The binder covers a broad, mostly strand-built surface of a lipocalin-like domain-containing protein from an unclassified Bacteroides. This surface offers an exposed strand edge, a patch of aromatic and other hydrophobic side chains, and a scattering of charges. The structures and binding outcomes here are all computed rather than measured, and they may be mistaken.

The target: MKEITLLTIGLLLFGLGNAFGQKSRKLEGGWIMVYSKWEMPDTTVELSQFDKPSYKIFTGKYFTLSRLDENDEFIGHFGTYSYDGKTYVENIEYSSYEYVIGRSETFKSSIKGDQWTIEGKIGKEGEGFKLKEVWERIE

The starting 80-residue minibinder: RLIIRGQPEREPLIEALEVLYERVEEDPDNLSDADWMQFEMTSSGNIETLREAIDLLKAGDEEKFQEIWTKSLERFASGH

In silico complex, binder last:
Amino acid sequence: MKEITLLTIGLLLFGLGNAFGQKSRKLEGGWIMVYSKWEMPDTTVELSQFDKPSYKIFTGKYFTLSRLDENDEFIGHFGTYSYDGKTYVENIEYSSYEYVIGRSETFKSSIKGDQWTIEGKIGKEGEGFKLKEVWERIE
Amino acid sequence: RLIIRGQPEREPLIEALEVLYERVEEDPDNLSDADWMQFEMTSSGNIETLREAIDLLKAGDEEKFQEIWTKSLERFASGH
């Protein structure tokens, strides 16, 4: 009785843990930005080569963003994230950008091989800011 | 490689940036997402730089305005 019950509980817990952890773990590691596109009502900006690339690191439920600005001053975020294979959500808790602290952003997202793509709109409908980013795995 | 397509018309842009300047100056903690992004994209989130950009547009100094604007756009597109 005791041995059968322990085995049954272990199998159930193991199965549930694998299902929940598996999707969020696909982003774990390090990534470098290789493409950025912003679309605004009157202007489109694309960037496909970076003198000072952005890095993202994911571990567990946490992420960081790290880069340098044009004056070699650090820009970064720290927070939590979720990813289920289709939707990426990040919640910014600390940042060198005061205005983004406490913000959450949601993107359509996919991983194909070593490339991670996010796409979405920023701001209210009609304000018209669209973003696409492509990241390559480095870890 | 940076590619920029399109630019707002000068007079409407001046008017929009003056409104943005007033909002940033008076109530920086309540900027909408659109206002915050515009503040970052035009002036790298610096109110003194925003004032300079507006003054350059008013003066017709397109070359110096473009230097600020292009620098701010590249900074923003490099990571949000």
């Amino acid at each position: 009785m005791k041995e059968i019950t322990l085995l049954t509980i272990g199998l159930l817990l193991f199965g549930l843990g694998n299902a929940f952890g598996q999707k969020s773990r696909k982003l774990e590691g390090g990534w470098i930005m290789v493409y950025s596109k912003w679309e605004m009502p009157d202007t489109t900006v694309e960037l496909s080569q970076f003198d000072k690339p952005s890095y993202k690191i994911f571990t567990g439920k946490y992420f960081t963003l790290s880069r340098l600005d044009e004056n070699d001053e650090f820009i970064g975020h720290f927070g939590t994230y979720s990813y289920d294979g289709k939707t990426y959500v990040e919640n910014i808790e600390y940042s060198s950008y005061e205005y983004v602290i406490g913000r959450s952003e949601t993107f359509k997202s996919s991983i194909k091989g070593d490339q991670w793509t996010i796409e979405g709109k920023i701001g209210k409908e009609g304000e018209g800011f669209k973003l696409k980013e492509v990241w390559e795995r480095i870890e | 490689r940076l590619i920029i397509r399109g630019q707002p018309e000068r007079e409407p842009l001046i008017e929009a940036l003056e409104v943005l300047y007033e909002r940033v100056e008076e109530d920086p903690d309540n900027l909408s997402d659109a206002d915050w992004m515009q503040f970052e994209m035009t002036s790298s989130g610096n109110i003194e730089t925003l004032r300079e950009a507006i003054d350059l547009l008013k003066a017709g100094d397109e070359e110096k305005f473009q230097e600020i604007w292009t620098k701010s756009l590249e900074r923003f597109a490099s990571g949000h």

The binder lays its first strand along the target's edge and rests its second and fourth helices on the neighboring surface. Each variant is built on the current lead, the best design so far, and compared with it.

## Variant 1: I3F and G79A

With I3F and G79A, predicted binding falls far below the starting design's. Binder I3 originally pairs backbone to backbone with target E46, while G79, in the binder's tail, hydrogen bonds through its backbone to target R67. The variant has no reliable pose. Even an added methyl could restrict a glycine-containing tail, but either edit may be responsible.

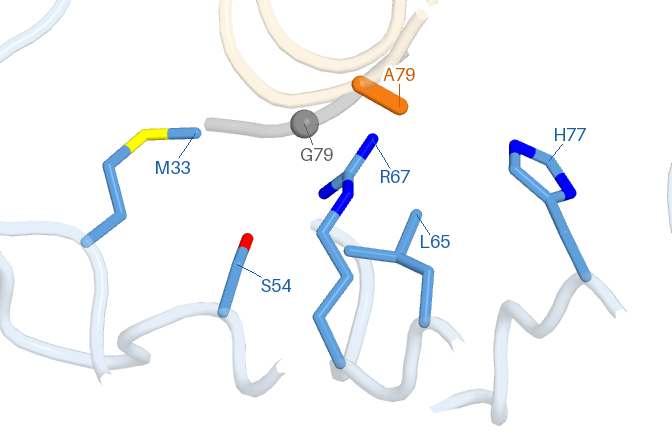
G79A near target S54, R67 and H77, with the old side chain gray, the new one orange and target residues blue. These views use one predicted model apiece and draw its polar contacts as dashes; some don't hold up in repeat predictions, and the text doesn't count them.

## Variant 2: I3W and R75V

I3W and R75V render the binder much less potent in the prediction. Binder R75 forms a salt bridge with target E70 and both hydrogen bonds to and leans against target Y97. Valine has neither that charge nor that reach. With a bulky ring also entering the binder's strand and no convincing pose, the cause stays open.

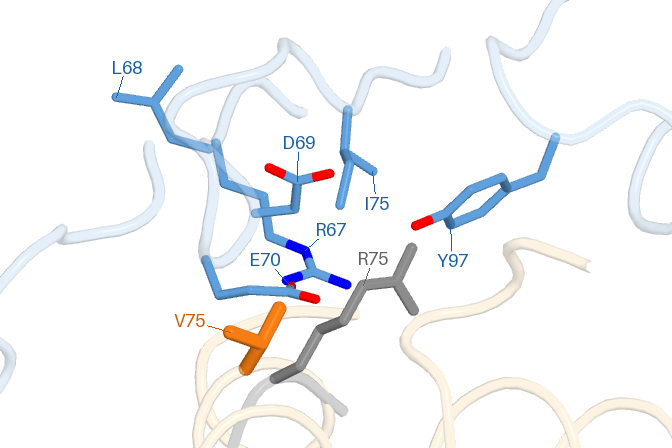
R75V with target R67, E70 and Y97.

## Variant 3: R5W and P8K

Predicted affinity after R5W and P8K stands far below the current lead's. Binder R5 pairs with the backbone of target T44, and P8 rests against target D42. Lysine might seem a good partner for that aspartate, but the model cannot place this variant with confidence. Losing proline's rigidity may loosen the loop, or the tryptophan may fit poorly.

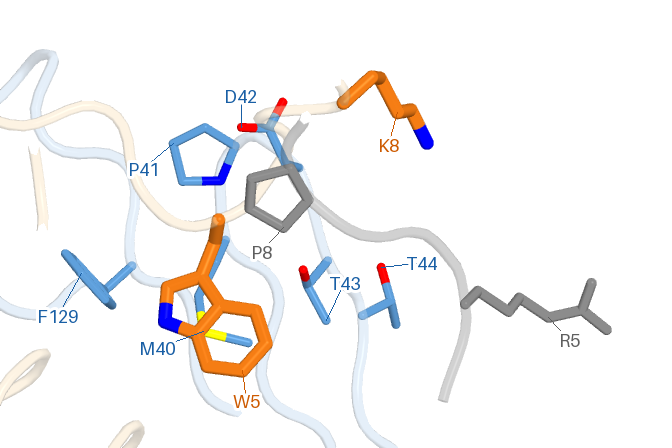
R5W and P8K, overlaid on the earlier pose, with target D42, T43 and T44.

## Variant 4: P28D and A34L

The P28D and A34L variant brings no clear predicted gain or loss. Both binder positions start out only grazing the target. D28 now makes a backbone hydrogen bond to target Y99, and the larger L34 settles against target F129. Binder R75 loses its hydrogen bond to target Y97, which may offset these additions. The lead is unchanged.

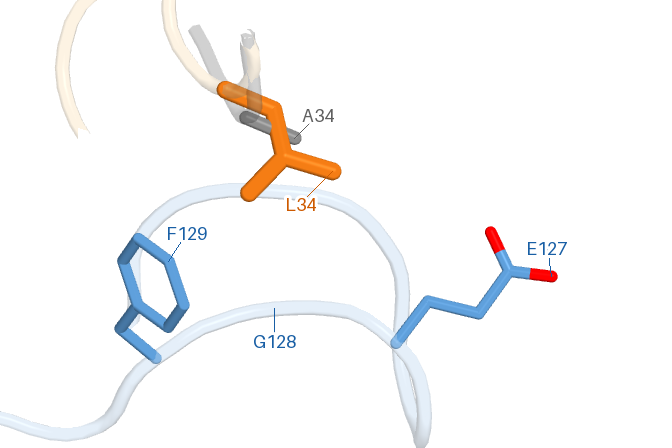
A34L beside target E127, G128 and F129.

## Variant 5: R1I and G6E

With R1I and G6E included, the binder is expected to trail the current lead badly. Binder R1 hydrogen bonds through its backbone to target S48 and Q49, and G6 brushes target D42 and T43. No dependable pose emerges. Glutamate could stiffen the loop and bring negative charge near D42, though its effect is not separated from that of R1I.

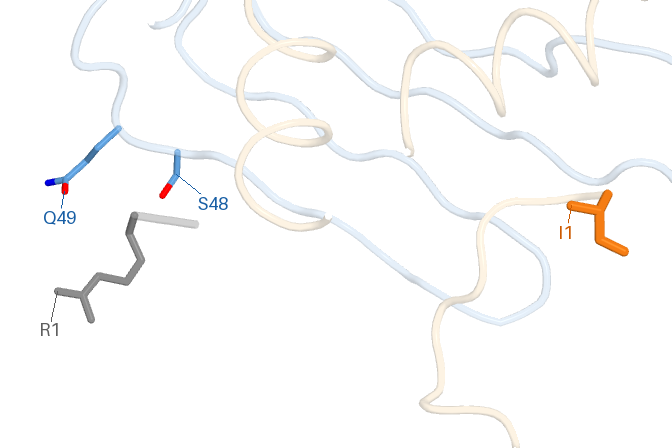
R1I, overlaid on the earlier pose, with target S48 and Q49.

## Variant 6: F39Y and S78E

F39Y and S78E modify the binder, and its predicted affinity drops sharply. Binder F39 lies against target Y99, while S78 touches target R67 and makes a backbone hydrogen bond to target S54. The variant's placement is uncertain. Glutamate could complement R67, but it may be too long here or too close to target E70, and tyrosine's added hydroxyl is another suspect.

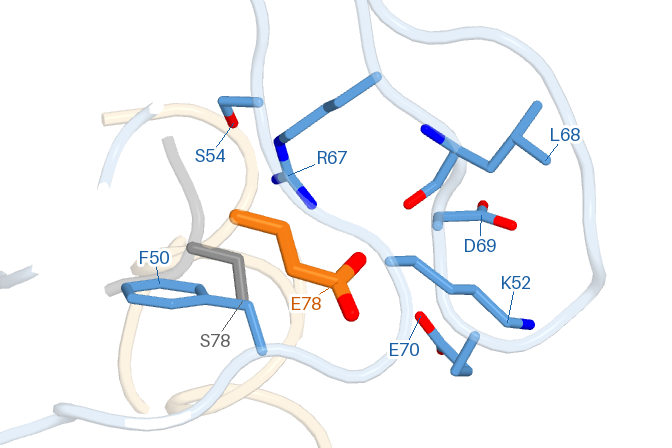
S78E, overlaid on the earlier pose, with target S54, R67 and E70.

## Variant 7: A77L and S78T

The prediction for A77L and S78T places them about level with the current lead. Binder L77 extends alanine's contact with target L47 to S36, W38, V45 and E46. T78 reaches target F50 but gives up the hydrogen bond to S54. Elsewhere, some contacts appear while binder R1 and Q7 lose their backbone pairing with the target. The extra packing may simply be traded against strand pairing, and neither edit is kept.

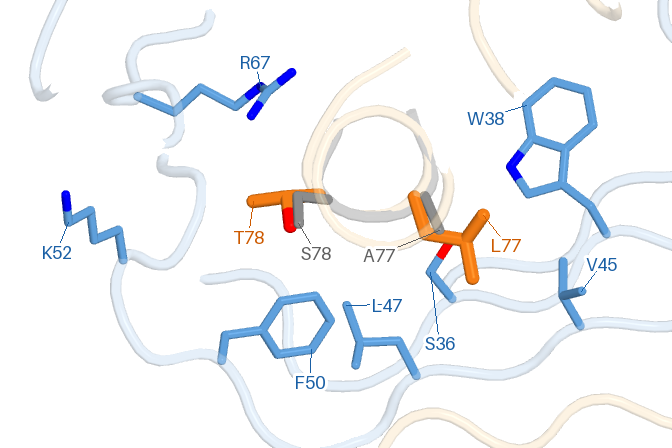
A77L and S78T among target W38, V45, L47, F50 and R67.

## Variant 8: E40Q and S78A

E40Q and S78A make the binder more potent in the prediction, and both go into the new lead. Binder A78 exchanges serine's contacts with target S54 and R67 for packing against F50, a ring that suits a small nonpolar neighbor. Q40 sheds a charge and remains only loosely in touch with target Y97.

Binder L31, S32 and D33 also gain backbone hydrogen bonds to target Y99, and binder R75 no longer sits near the like charge of target R67. A better overall seating may explain the gain, but neither edit is tested alone.

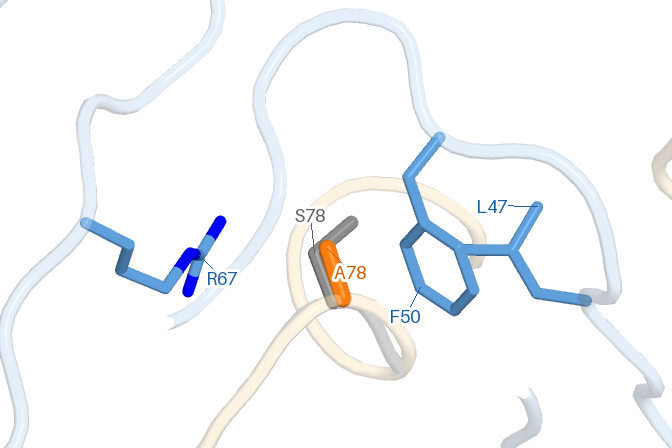
S78A with target L47, F50 and R67.

## Variant 9: F76L and H80R

Computed affinity after F76L and H80R stands above the current lead's, so both are carried forward. In the preceding lead, binder H80 only skims target L65 and H77. R80 forms salt bridges with target E90 and E133, lies along W38 and L131, and makes backbone hydrogen bonds to R67 and H77. Arginine's long aliphatic stem and charged tip suit this mixed pocket, apparently despite the positive target K56 nearby.

Binder L76 keeps phenylalanine's contact with target W38 and adds a backbone hydrogen bond to it. The recently gained backbone bonds to target Y99 disappear.

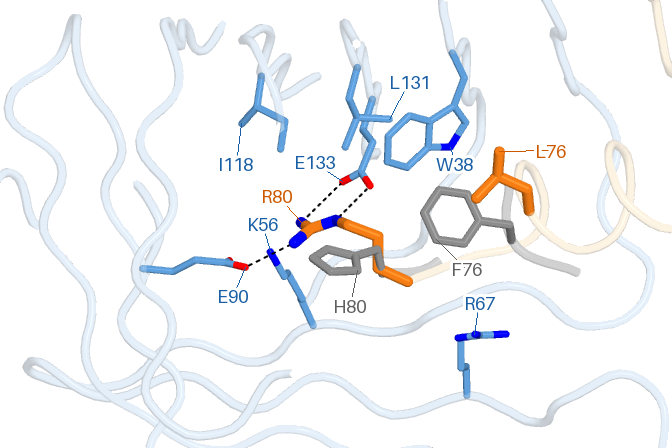
H80R and F76L with target W38, K56, E90, L131 and E133.

## Variant 10: R1K and Q7G

The R1K and Q7G variant is predicted to bind far worse than the current lead. Binder R1 and Q7 hold opposite ends of the strand pairing, at target S48 and D42. Lysine preserves the charge, and both new residues can still make backbone bonds, yet no trustworthy pose results. Glycine may make the loop too flexible, but the contacts do not settle it.

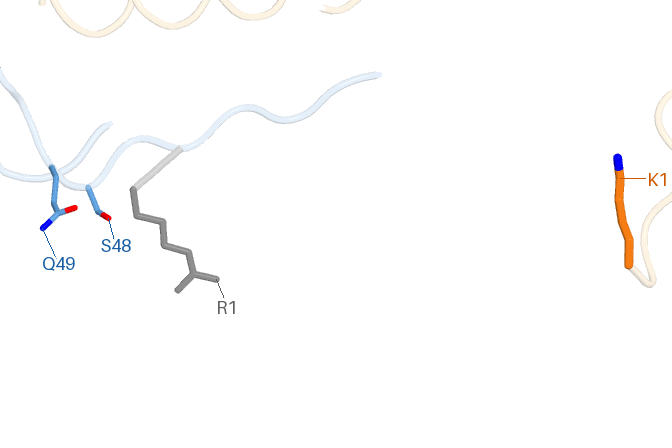
R1K, overlaid on the earlier pose, beside target S48 and Q49.

## Variant 11: R1K and W36K

Carrying R1K and W36K, the binder is expected to underperform the current lead by a wide margin. Binder W36 presses against target Y99, and lysine is a narrow, charged substitute for its flat ring system. The model again finds no secure placement. Because R1K also appears in the previous variant, it remains a suspect too.

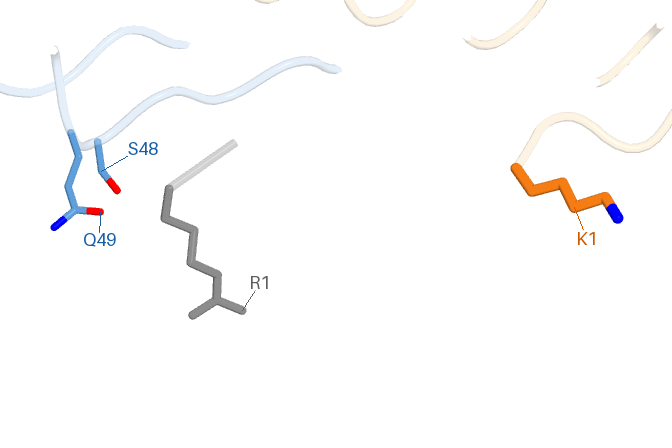
R1K, overlaid on the earlier pose, near target S48 and Q49.

## Variant 12: Q7M and R80H

Q7M and R80H enter the binder, and its predicted affinity falls. Binder M7 retains the backbone pairing with target D42. H80 still touches target W38 and bonds to H77, but loses L131, the bond to R67 and the salt bridges to E90 and E133. A shorter, largely uncharged side chain at position 80 is the likelier cause.

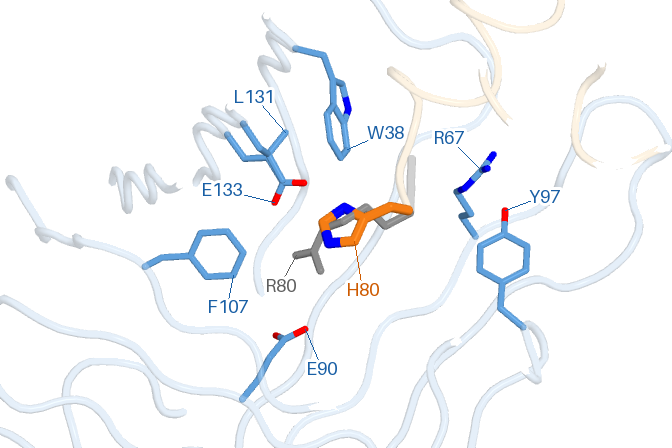
R80H with target W38, E90, L131 and E133.

## Variant 13: W36K and R80H

Modelling W36K and R80H puts the variant far below the current lead. Binder K36 still touches target Y99, but binder D33 loses its hydrogen bond to that tyrosine, and H80 keeps only its packing on target W38. The drop is larger than with Q7M and R80H, suggesting that lysine replaces W36 poorly even when the contact survives.

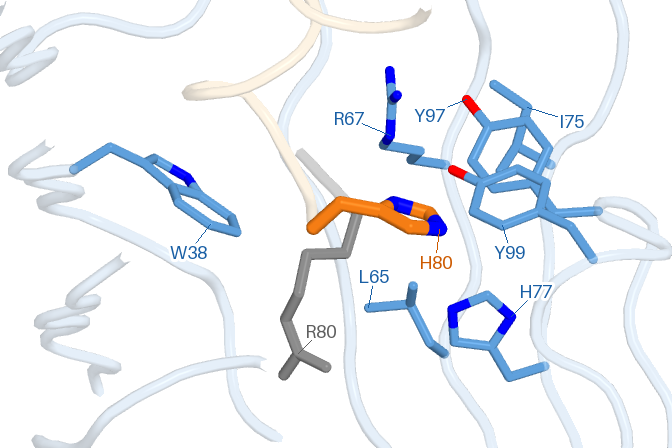
R80H with target W38, R67 and H77.

## Variant 14: A77V and R80E

A77V and R80E leave the binder much less potent by prediction, with no credible pose. Glutamate at binder position 80 would face target E90 and E133, turning attraction into repulsion. Valine could also disturb the helix where binder A77 meets target V45 and L47, although the earlier tolerance of leucine argues against size alone.

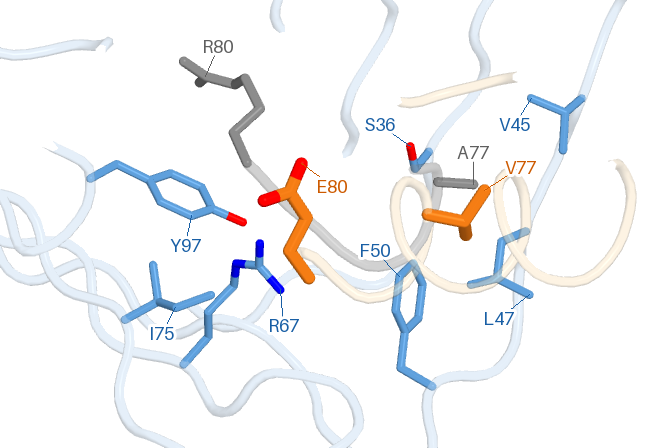
R80E and A77V, overlaid on the earlier pose, with target V45, L47 and R67.

## Variant 15: R5T and R23K

Expected affinity after R5T and R23K stands about level with the current lead's, and the lead stays as it is. Binder T5 preserves the backbone pairing with target T44, which evidently does not need arginine, and threonine is well suited to strands. Binder position 23 makes no lasting target contact with either side chain.

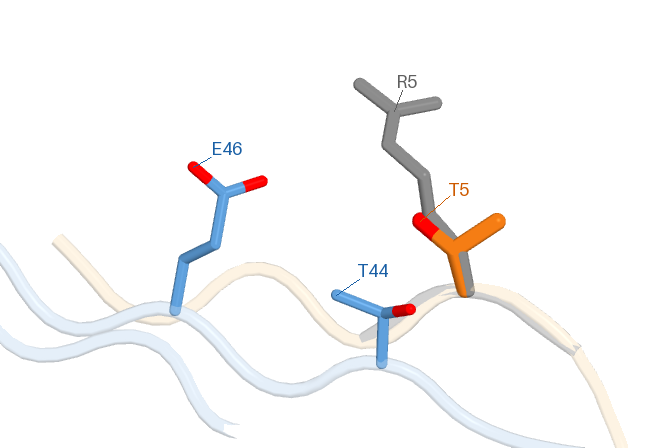
R5T alongside target T44 and E46.

## Variant 16: A78V and R80N

The A78V and R80N variant is predicted to bind worse than the current lead. Binder V78 goes from alanine's light touch to packing on target R67 and a backbone bond to S54. Short, neutral N80 keeps only the backbone bond to target H77. The lost salt bridges and packing probably outweigh anything valine adds.

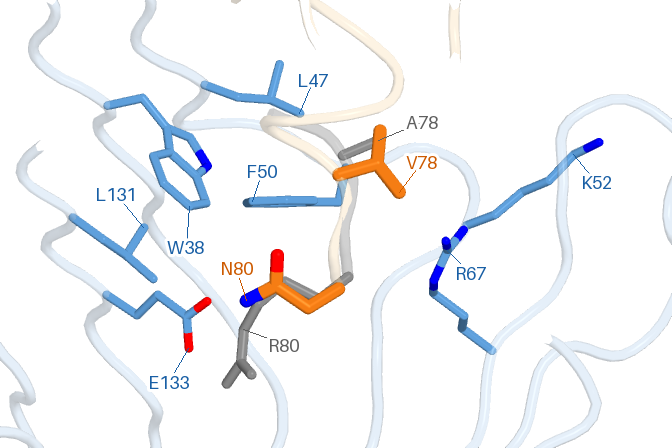
R80N and A78V with target W38, R67, L131 and E133.

## What the predictions favor

The best design overall is variant 9, which carries E40Q, F76L, S78A and H80R. It has a confidently modelled interface and is predicted to bind far better than the start.

Its sequence: RLIIRGQPEREPLIEALEVLYERVEEDPDNLSDADWMQFQMTSSGNIETLREAIDLLKAGDEEKFQEIWTKSLERLAAGR

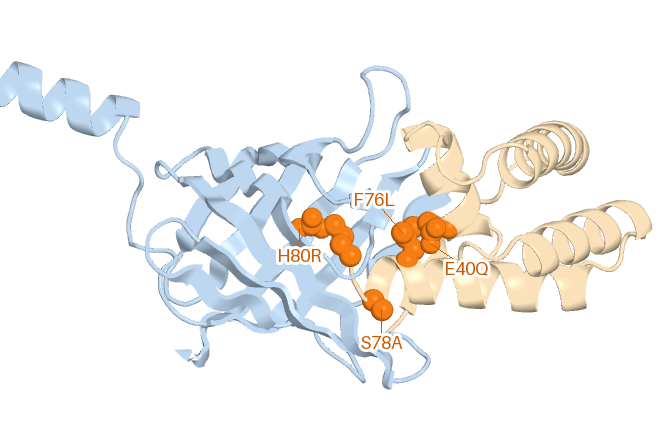
The whole final complex, with the target pale blue, the binder pale orange and side chains that differ from the start shown as orange spheres.

The predictions favor arginine at binder position 80, long enough to pass target W38 and L131 and positive enough to pair with E90 and E133. Every variant replacing it with histidine, asparagine or glutamate fares worse, though each has a second edit.

They also favor intact backbone pairing between binder residues 1 to 7 and the target edge from D42 to S48. Threonine is tolerated at position 5, but variants with aromatics at 3 or 5, or changes at 1, 6 or 8, all lose their pose, without any one edit being isolated.

On the binder's helices, the favored pattern puts aromatic W36 against target Y99, nonpolar M37 and L76 against target W38, and small alanines at 77 and 78. Binder D33 and R75 supply opposite charges for target R103 and E70. The predictions argue for avoiding lysine at 36 and glutamate at 78 or 80, and extra hydrophobic bulk at 34 or 77 shows no clear benefit.